Mutating a minibinder against phosphoribosylformylglycinamidine cyclo-ligase

A leucine on a surface helix, with two acidic residues close by and several alanines around it, marks the site considered here. The target is phosphoribosylformylglycinamidine cyclo-ligase from the Terrabacteria group, an enzyme of purine biosynthesis, and the binder is a 93-residue miniprotein. All structures and mutational effects come from computation, and none has been measured in an experiment.

Target sequence: MPAEAYAQAGVRLDVARDIRRRIADAVRSTYGPEVIAGIGAFAGLYRAEALRGMEEPVLVASTDGVGTKLKVAARLNRWETVGYDLVHHCVNDILVHGARPLFFLDYIAAARLDPEVIVRVVESVAAACREVGCALLGGETAELPGVYAPGELDLVGTIVGVVERPRIRDGSRIRPGDRLLALPSSGLHTNGYSLARRVLADQNWERPLPELGTSIGEALLAPHRCYLEPIRRLEAAGIDLKGLCHITGGGVYENLPRVLPPGTAAVLRRGTWPEPPIFGLIQRLGGISDEEMFHVFNMGLGMLLVVPPCDVELAQAVLPGEIWLVGEIVEGDQAVRVEG

Starting binder sequence: DFDEEIMRILGMTKEQLKEMKRFFKDLPDKVFEAFFKRFKRKLSESKDGGNPKGKRKLMKEFFENLIKYAESFNPNDRKEIKRFLKKLGIDIN

This is the structural model for those sequences.
């Protein structure tokens, strides 16, 4: 009994050490000169040097998880994009307020850690952090039998960024006559998967479908889009981004009112932006109303931007073929209407 | 003619227009035109556009945004551009 316990503990310790060794290079590849300590320390130490040149820095933080999209990754044994889902979601949420990313913390939990899966997931998170220019400063990988069912994996992250207080984007300058522009989604992003998975459960996920131009599996795995770069280009052009709305759970109906000041409402004109065909498939197979689809899914609206009318043409010139005029701000009581 | 409109509205000679175009040669024409069109709309719709001080403020804003965006493509020599604009009465940072 004691010899077997030591051998099993030794095997588990060797596996844990191998995982830690294999992920360390990926994590360190995200470090800039601001990182004093990261993997291997009790806590991440990040130099606040970047704040020295700022007049009134505000730290902006957001936490989110990939959610039931992880069940799609598990079904297809495809893990290379889930880190992009996590990091892009979190980046977009602080981008709404005008913040730039500084560092990221991840949390991975499962009933039993599969080393090959964990390494692929962490490499994905690290690659996404490198792309957006933030350090994967630290995190946790937890084996929790009895908390998670066998085969389940949970992936959560926290991002910290910074913005100058006068540059915080809060929608307060939005007024009737402003225009709504859209940056399109790549698909479901990271929301609505419980419904999508139920509706699509009995379909073949690997066979290409002409109406999708790909398989159901590929459409469902499409990475959550990051809007950092297009927003930076619009800001460089002096576009007055009065408000940004990241369309996540609850769709336009739950998210857009959060940006609208009192006395304003929004009208979106369906047919003026590209809708990924996966939504049409889900709607048809599930017998789901248009209204419910817009409550659950982004419906192709990844990020909504509120701009004055005089900025619309320049925004379209700066992002040709990448941005659509989809509606306008009107007088009202913070309601959202989808027409068409 | 678009070049004639730029010269008239911005108060430039033909030589000055040629020099300005050299600074922004890497900027797509469609983008430059959209910047200028936004400036014209602000000029015509703003109460600031009805007086010389207000026009100069809008011109300063136009050039600052144009330079900032152009720098996202290629670095500019801000010193040379600043000297050029100063001859037009525009003082940028």
């Amino acid at each position: 009994m004691p010899a077997e316990a030591y051998a099993q503990a030794g095997v588990r310790l060797d596996v844990a050490r191998d995982i830690r060794r294999r992920i360390a290079d990926a994590v360190r590849s995200t470090y800039g000169p601001e990182v004093i300590a990261g993997i291997g320390a009790f806590a991440g130490l990040y130099r606040a040097e970047a704040l020295r040149g700022m007049e009134e820095p505000v730290l902006v933080a957001s936490t989110d998880g990939v959610g039931t999209k992880l069940k799609v990754a598990a079904r297809l044994n495809r893990w290379e994009t889930v880190g992009y889902d996590l990091v892009h979601h979190c980046v977009n949420d602080i981008l709404v307020h005008g913040a730039r990313p500084l560092f990221f913390l991840d949390y991975i939990a499962a009933a039993r850690l599969d080393p090959e899966v964990i390494v692929r997931v962490v490499e994905s998170v690290a690659a996404a952090c490198r792309e957006v220019g933030c350090a994967l400063l630290g995190g946790e990988t937890a084996e929790l039998p009895g908390v998670y069912a066998p085969g389940e994996l949970d992936l959560v992250g926290t991002i910290v960024g910074v913005v100058e207080r006068p540059r915080i984007r809060d929608g307060s300058r939005i007024r009737p006559g402003d225009r709504l522009l859209a940056l399109p989604s790549s698909g479901l992003h990271t929301n609505g998967y419980s419904l999508a998975r139920r509706v699509l459960a009995d379909q073949n996920w690997e066979r290409p479908l002409p109406e999708l131009g790909t398989s159901i599996g590929e459409a469902l795995l499409a990475p959550h889009r990051c809007y950092l770069e297009p927003i930076r280009r619009l800001e460089a052009a002096g576009i007055d981004l009065k408000g940004l709305c990241h369309i996540t759970g609850g769709g336009v109906y739950e998210n857009l009112p959060r940006v609208l000041p009192p006395g304003t409402a929004a009208v979106l004109r369906r047919g003026t932006w590209p809708e990924p065909p996966i939504f049409g498939l889900i709607q048809r197979l599930g017998g789901i109303s248009d209204e419910e689809m817009f409550h659950v899914f982004n419906m192709g609206l990844g990020m909504l931007l509120v701009v004055p009318p005089c900025d619309v043409e320049l925004a379209q010139a700066v992002l040709p073929g990448e941005i659509w005029l989809v509606g306008e701000i009107v007088e009202g009581d913070q309601a959202v209407r989808v027409e068409g | 003619d678009f070049d004639e409109e730029i010269m008239r509205i911005l108060g430039m000679t033909k030589e000055q227009l040629k020099e300005m175009k050299r600074f922004f040669k890497d900027l797509p024409d469609k983008v430059f035109e959209a910047f200028f069109k936004r400036f014209k709309r602000k000029l015509s719709e703003s109460k600031d556009g009805g007086n010389p001080k207000g026009k100069r403020k809008l011109m300063k804003e136009f050039f600052e945004n144009l330079i900032k965006y152009a720098e996202s493509f290629n670095p500019n020599d801000r010193k040379e551009i600043k000297r050029f604009l100063k001859k037009l009465g525009i003082d940028i940072n």

The leucine is target L314, and its acidic neighbors are D311 and E313. Binder helix 3 lies across them, while helix 4 meets the adjoining surface around target A236. Each step mutates the best design so far, called the parent sequence.

The first step is Y69H, in helix 4. Binder Y69 hydrogen bonds to target R233 and rests against A236, A237 and V318. The mutation is expected to reduce affinity greatly, and the variant cannot be placed on the target with confidence. Histidine, being smaller and more polar, probably covers this nonpolar patch poorly.

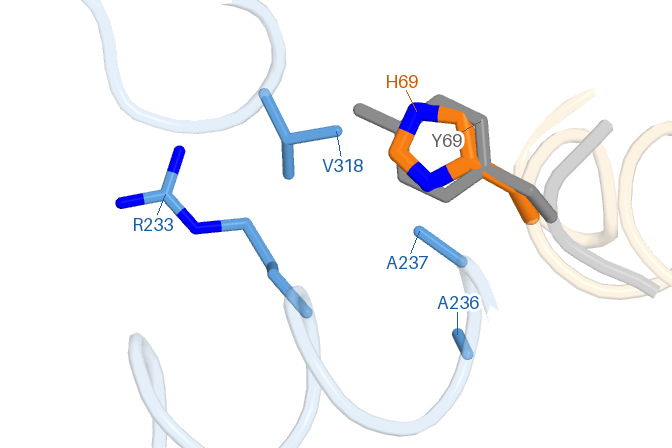
Y69H is shown with target R233, A236, A237 and V318, with the old side chain gray, the new one orange and target residues blue. The close-ups each come from a single predicted structure, whose polar contacts are dashed; only those that persist from model to model count as bonds in the text.

Next comes R38N, in helix 3. Binder R38 hydrogen bonds to the backbone of target A237 and G238, lies along C310, D311 and L314, and forms a salt bridge with D311. A large reduction in affinity is expected. No reliable binding arrangement emerges, plausibly because asparagine lacks both the charge and the reach to link these two stretches of the target.

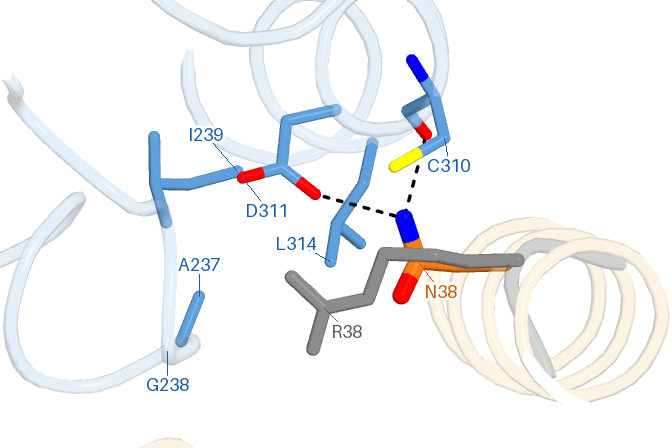
R38N is shown with target A237, G238, C310, D311 and L314.

F35L replaces a helix 3 ring that touches target A237 and L314. This step is expected to reduce affinity sharply. The leucine keeps L314 but loses A237, and new contacts from binder V31 to target V318 and binder Y69 to target R233 do not compensate. Hydrophobicity alone seems insufficient where the ring spans two target helices.

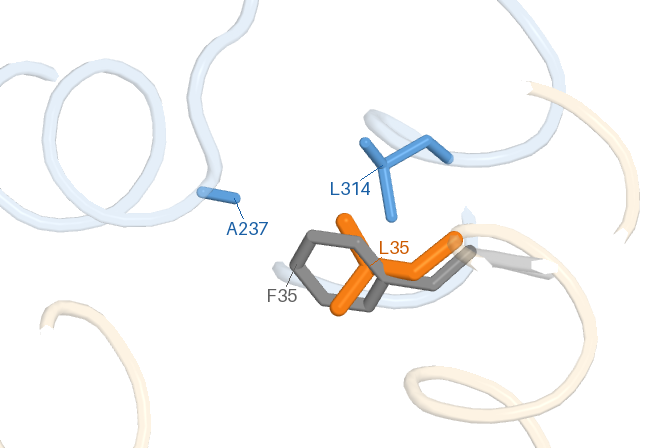
F35L is shown beside target A237 and L314.

A34W changes the adjacent binder residue, whose methyl group meets target L314. Affinity is expected to be much reduced. The model finds no convincing placement for the binder, which suggests that there is too little room for an indole where the helices approach so closely.

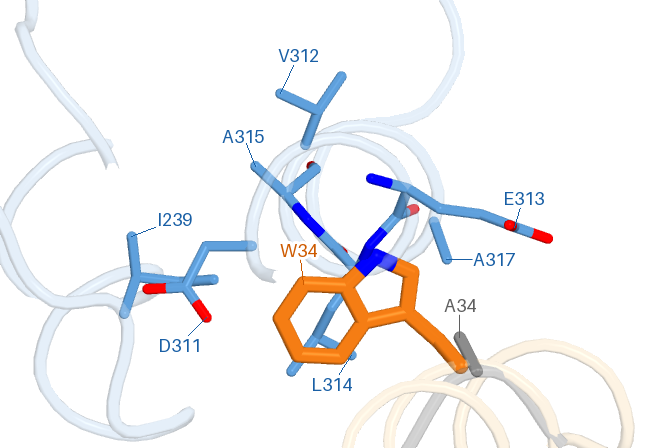
The A34W variant is laid onto the parent's pose, near target D311, E313, L314 and A317.

R38K returns to the binder arginine that links target D311 with the backbone of A237 and G238. Affinity is expected to stay about the same, and the parent sequence is retained. Lysine preserves the salt bridge and the G238 hydrogen bond while giving up the other contacts. Set against asparagine, it suggests that a long, positive side chain supplies most of what matters here.

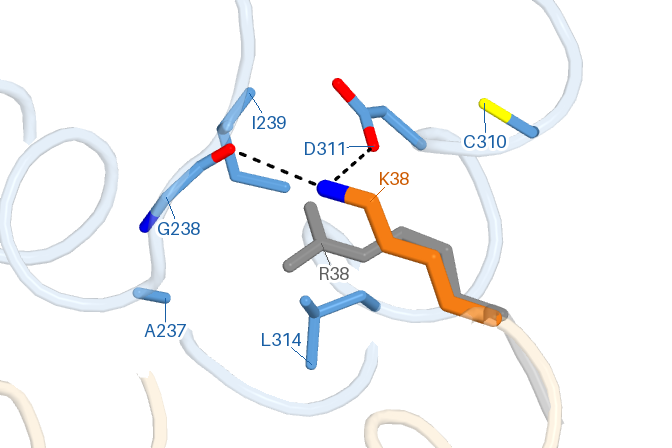
R38K is shown with target A237, G238, C310, D311 and L314.

F35M/R38D alters both the binder ring over target A237 and L314 and the arginine paired with target D311. The pair is expected to reduce affinity greatly, and no dependable complex is predicted. Aspartate may be repelled by D311, and methionine may fill the ring's space poorly, but their effects cannot be separated.

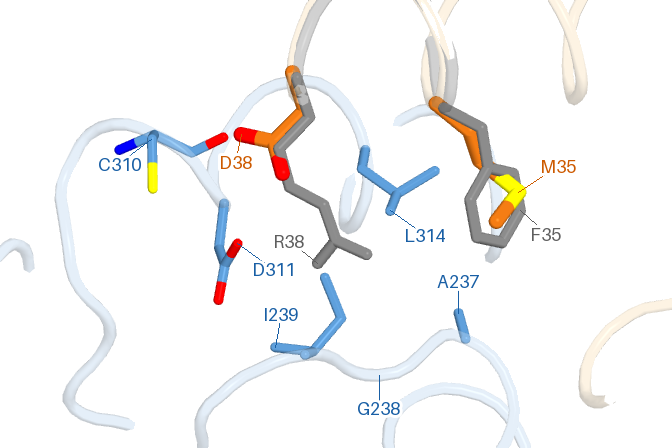
The F35M/R38D variant is laid onto the parent's pose, near target A237, G238, D311 and L314.

In helix 4, K68S shortens a lysine that leans against target A236. The mutation is expected to enhance affinity, and it enters the parent sequence. S68 hydrogen bonds to the backbone of A236. In the new parent, binder Y69 also makes a backbone-to-backbone hydrogen bond with A236, so the small serine may let helix 4 settle more snugly.

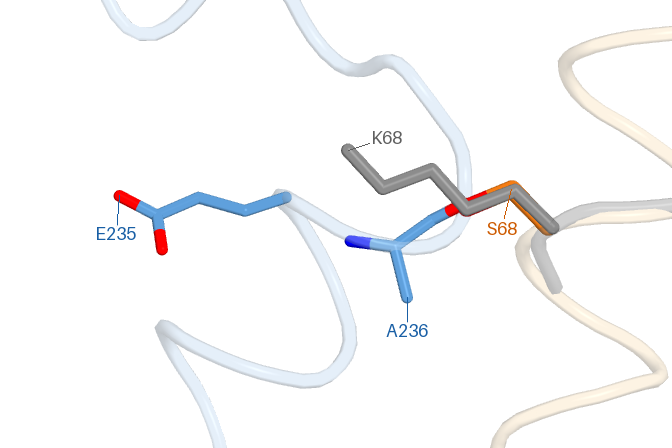
K68S is shown beside target E235 and A236.

Y69F/F73W changes two aromatic residues of helix 4. Y69 hydrogen bonds to target R233 and A236 and covers A236, A237 and V318, whereas F73 only grazes R233. Reduced affinity is expected, so the pair is set aside. F69 touches all four target residues but makes neither hydrogen bond, and W73 finds no lasting contact. The cause could be the missing hydroxyl, the added bulk at position 73, or both.

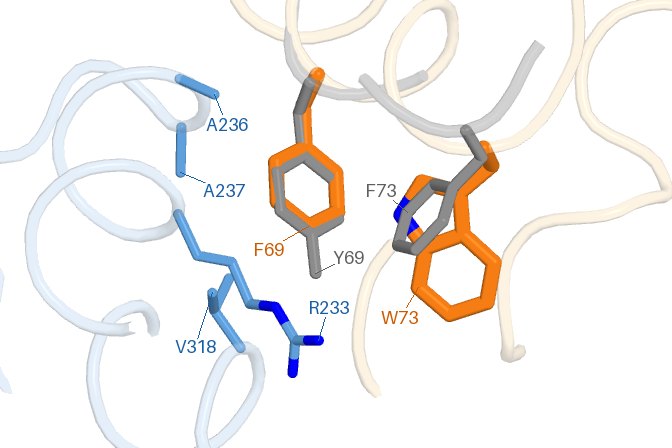
Y69F/F73W is shown with target R233, A236, A237 and V318.

F35V puts a branched side chain in place of the binder ring that contacts target A237 and L314. It is expected to reduce affinity by a wide margin, leaving the binder's position uncertain. Valine is shorter than the leucine tried earlier and less suited to a helix, so it probably cannot span the two residues either.

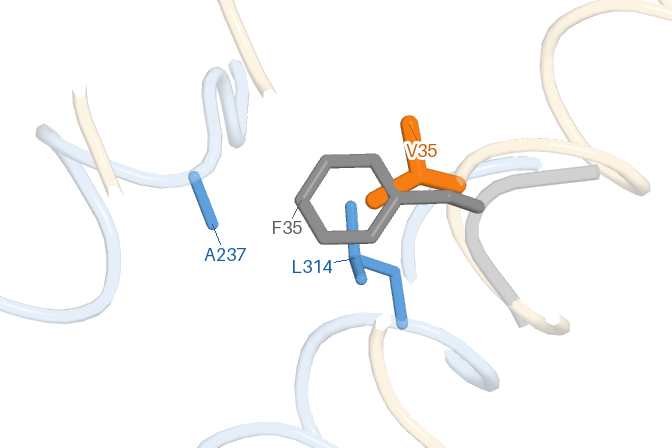
F35V is shown beside target A237 and L314.

F35H/R41M mutates the same ring along with binder R41, a helix 3 residue that touches target C310 and, in the current parent, forms a salt bridge with E313. Together the mutations are expected to reduce affinity, and the parent stands. H35 reaches both A237 and L314, M41 keeps only C310, and binder V31 gains a contact with target V318. A polar ring on a nonpolar surface may be costly, although this step alone cannot assign the loss to either mutation.

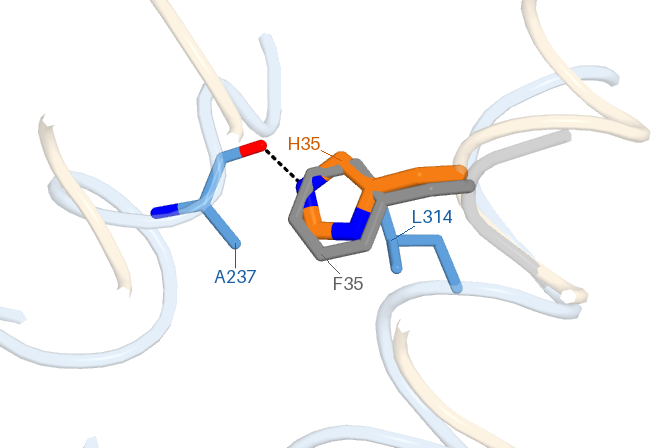
F35H is shown beside target A237 and L314.

A34T/Y69W enlarges the binder alanine facing target L314 and the tyrosine lying over target A236, A237 and V318. The expected result is a steep reduction in affinity, with no trustworthy model of the complex. Either larger side chain could crowd the interface, and neither is tested alone.

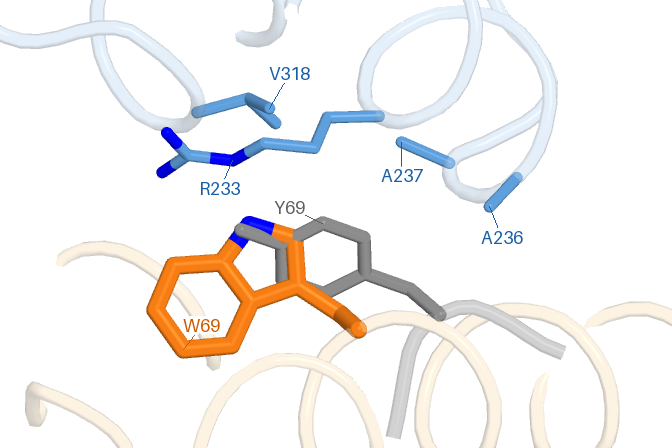
Y69W is shown with target R233, A236, A237 and V318.

K37Q removes the charge from a helix 3 lysine that forms a salt bridge with target E313. Expected affinity is essentially unchanged, and the mutation is not kept. Q37 only brushes E313, and binder Y69 loses its hydrogen bond to target R233. Neither interaction appears essential, perhaps because water competes for both.

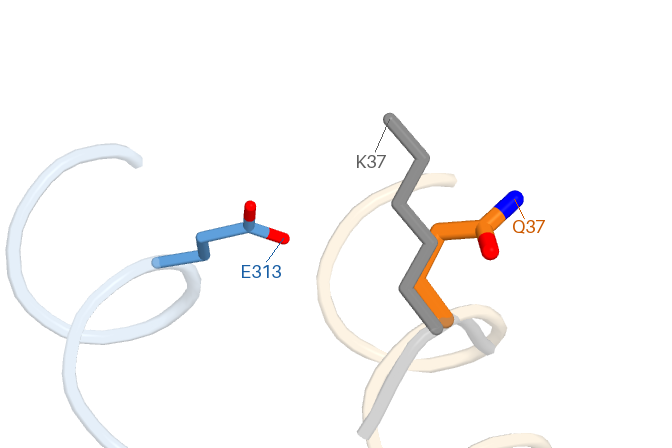
K37Q is shown beside target E313.

R41M now appears alone, replacing the binder arginine that touches target C310 and pairs with E313. It is expected to enhance affinity and joins K68S in the parent sequence. M41 stays against C310, while the salt bridge and the bond from binder Y69 to target R233 disappear. These contacts do not explain the gain, though methionine may better suit the largely nonpolar cysteine. The result points to F35H as the liability in F35H/R41M.

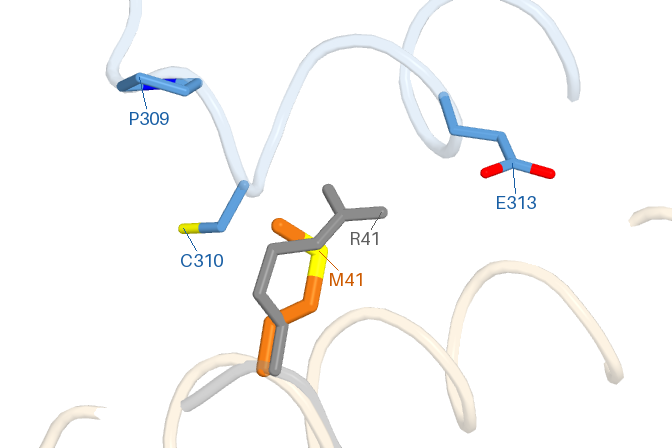
R41M is shown with target P309, C310 and E313.

L27I/K37R changes a binder loop residue with no persistent target contact and the lysine paired with target E313. Enhanced affinity is expected, and both mutations are kept. I27 still makes no lasting contact, whereas R37 retains the salt bridge and also lies against E313, which binder A34 now touches too. The broader guanidinium group is a plausible source of the gain, but an indirect contribution from I27 cannot be excluded.

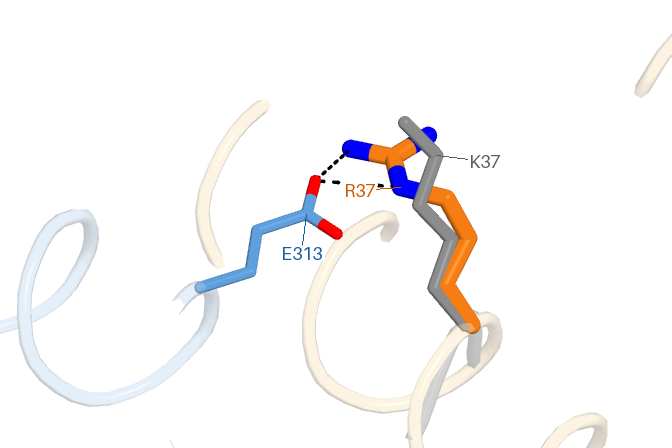
K37R is shown beside target E313.

The best design overall is L27I/K37R/R41M/K68S. Its interface is predicted with confidence, and its mutations together are expected to enhance affinity greatly over the starting binder.

Final binder sequence: DFDEEIMRILGMTKEQLKEMKRFFKDIPDKVFEAFFRRFKMKLSESKDGGNPKGKRKLMKEFFENLISYAESFNPNDRKEIKRFLKKLGIDIN

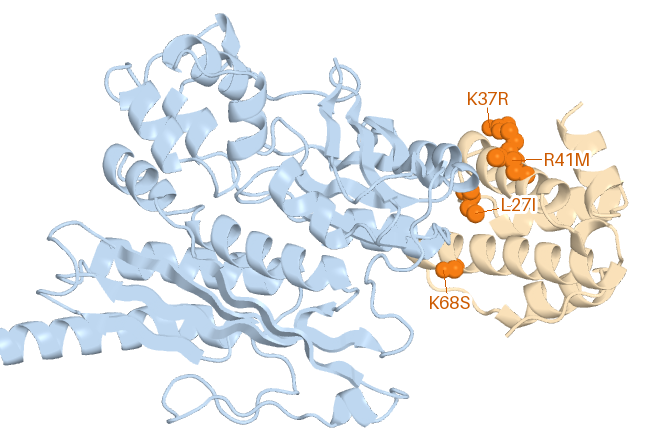
The final complex is shown with the target pale blue, the binder pale orange and the side chains of L27I/K37R/R41M/K68S as orange spheres.

For this target, the predictions favor a closely fitted nonpolar center, with binder F35 spanning target A237 and L314, binder Y69 covering target A236, A237 and V318, and a small alanine at binder position 34. Position 38 calls for a long, positive side chain, arginine or lysine, that reaches both target D311 and the G238 backbone. Around this center, they favor serine at 68 to bond with the target's A236 backbone, methionine at 41 against target C310, and arginine at 37 against target E313, the last tested only alongside I27. They disfavor smaller or more polar replacements for F35, histidine at 69, a short neutral side chain at 38 and a bulky one at 34. Aspartate at 38 and phenylalanine or tryptophan at 69 also look unpromising, although that evidence comes only from paired mutations.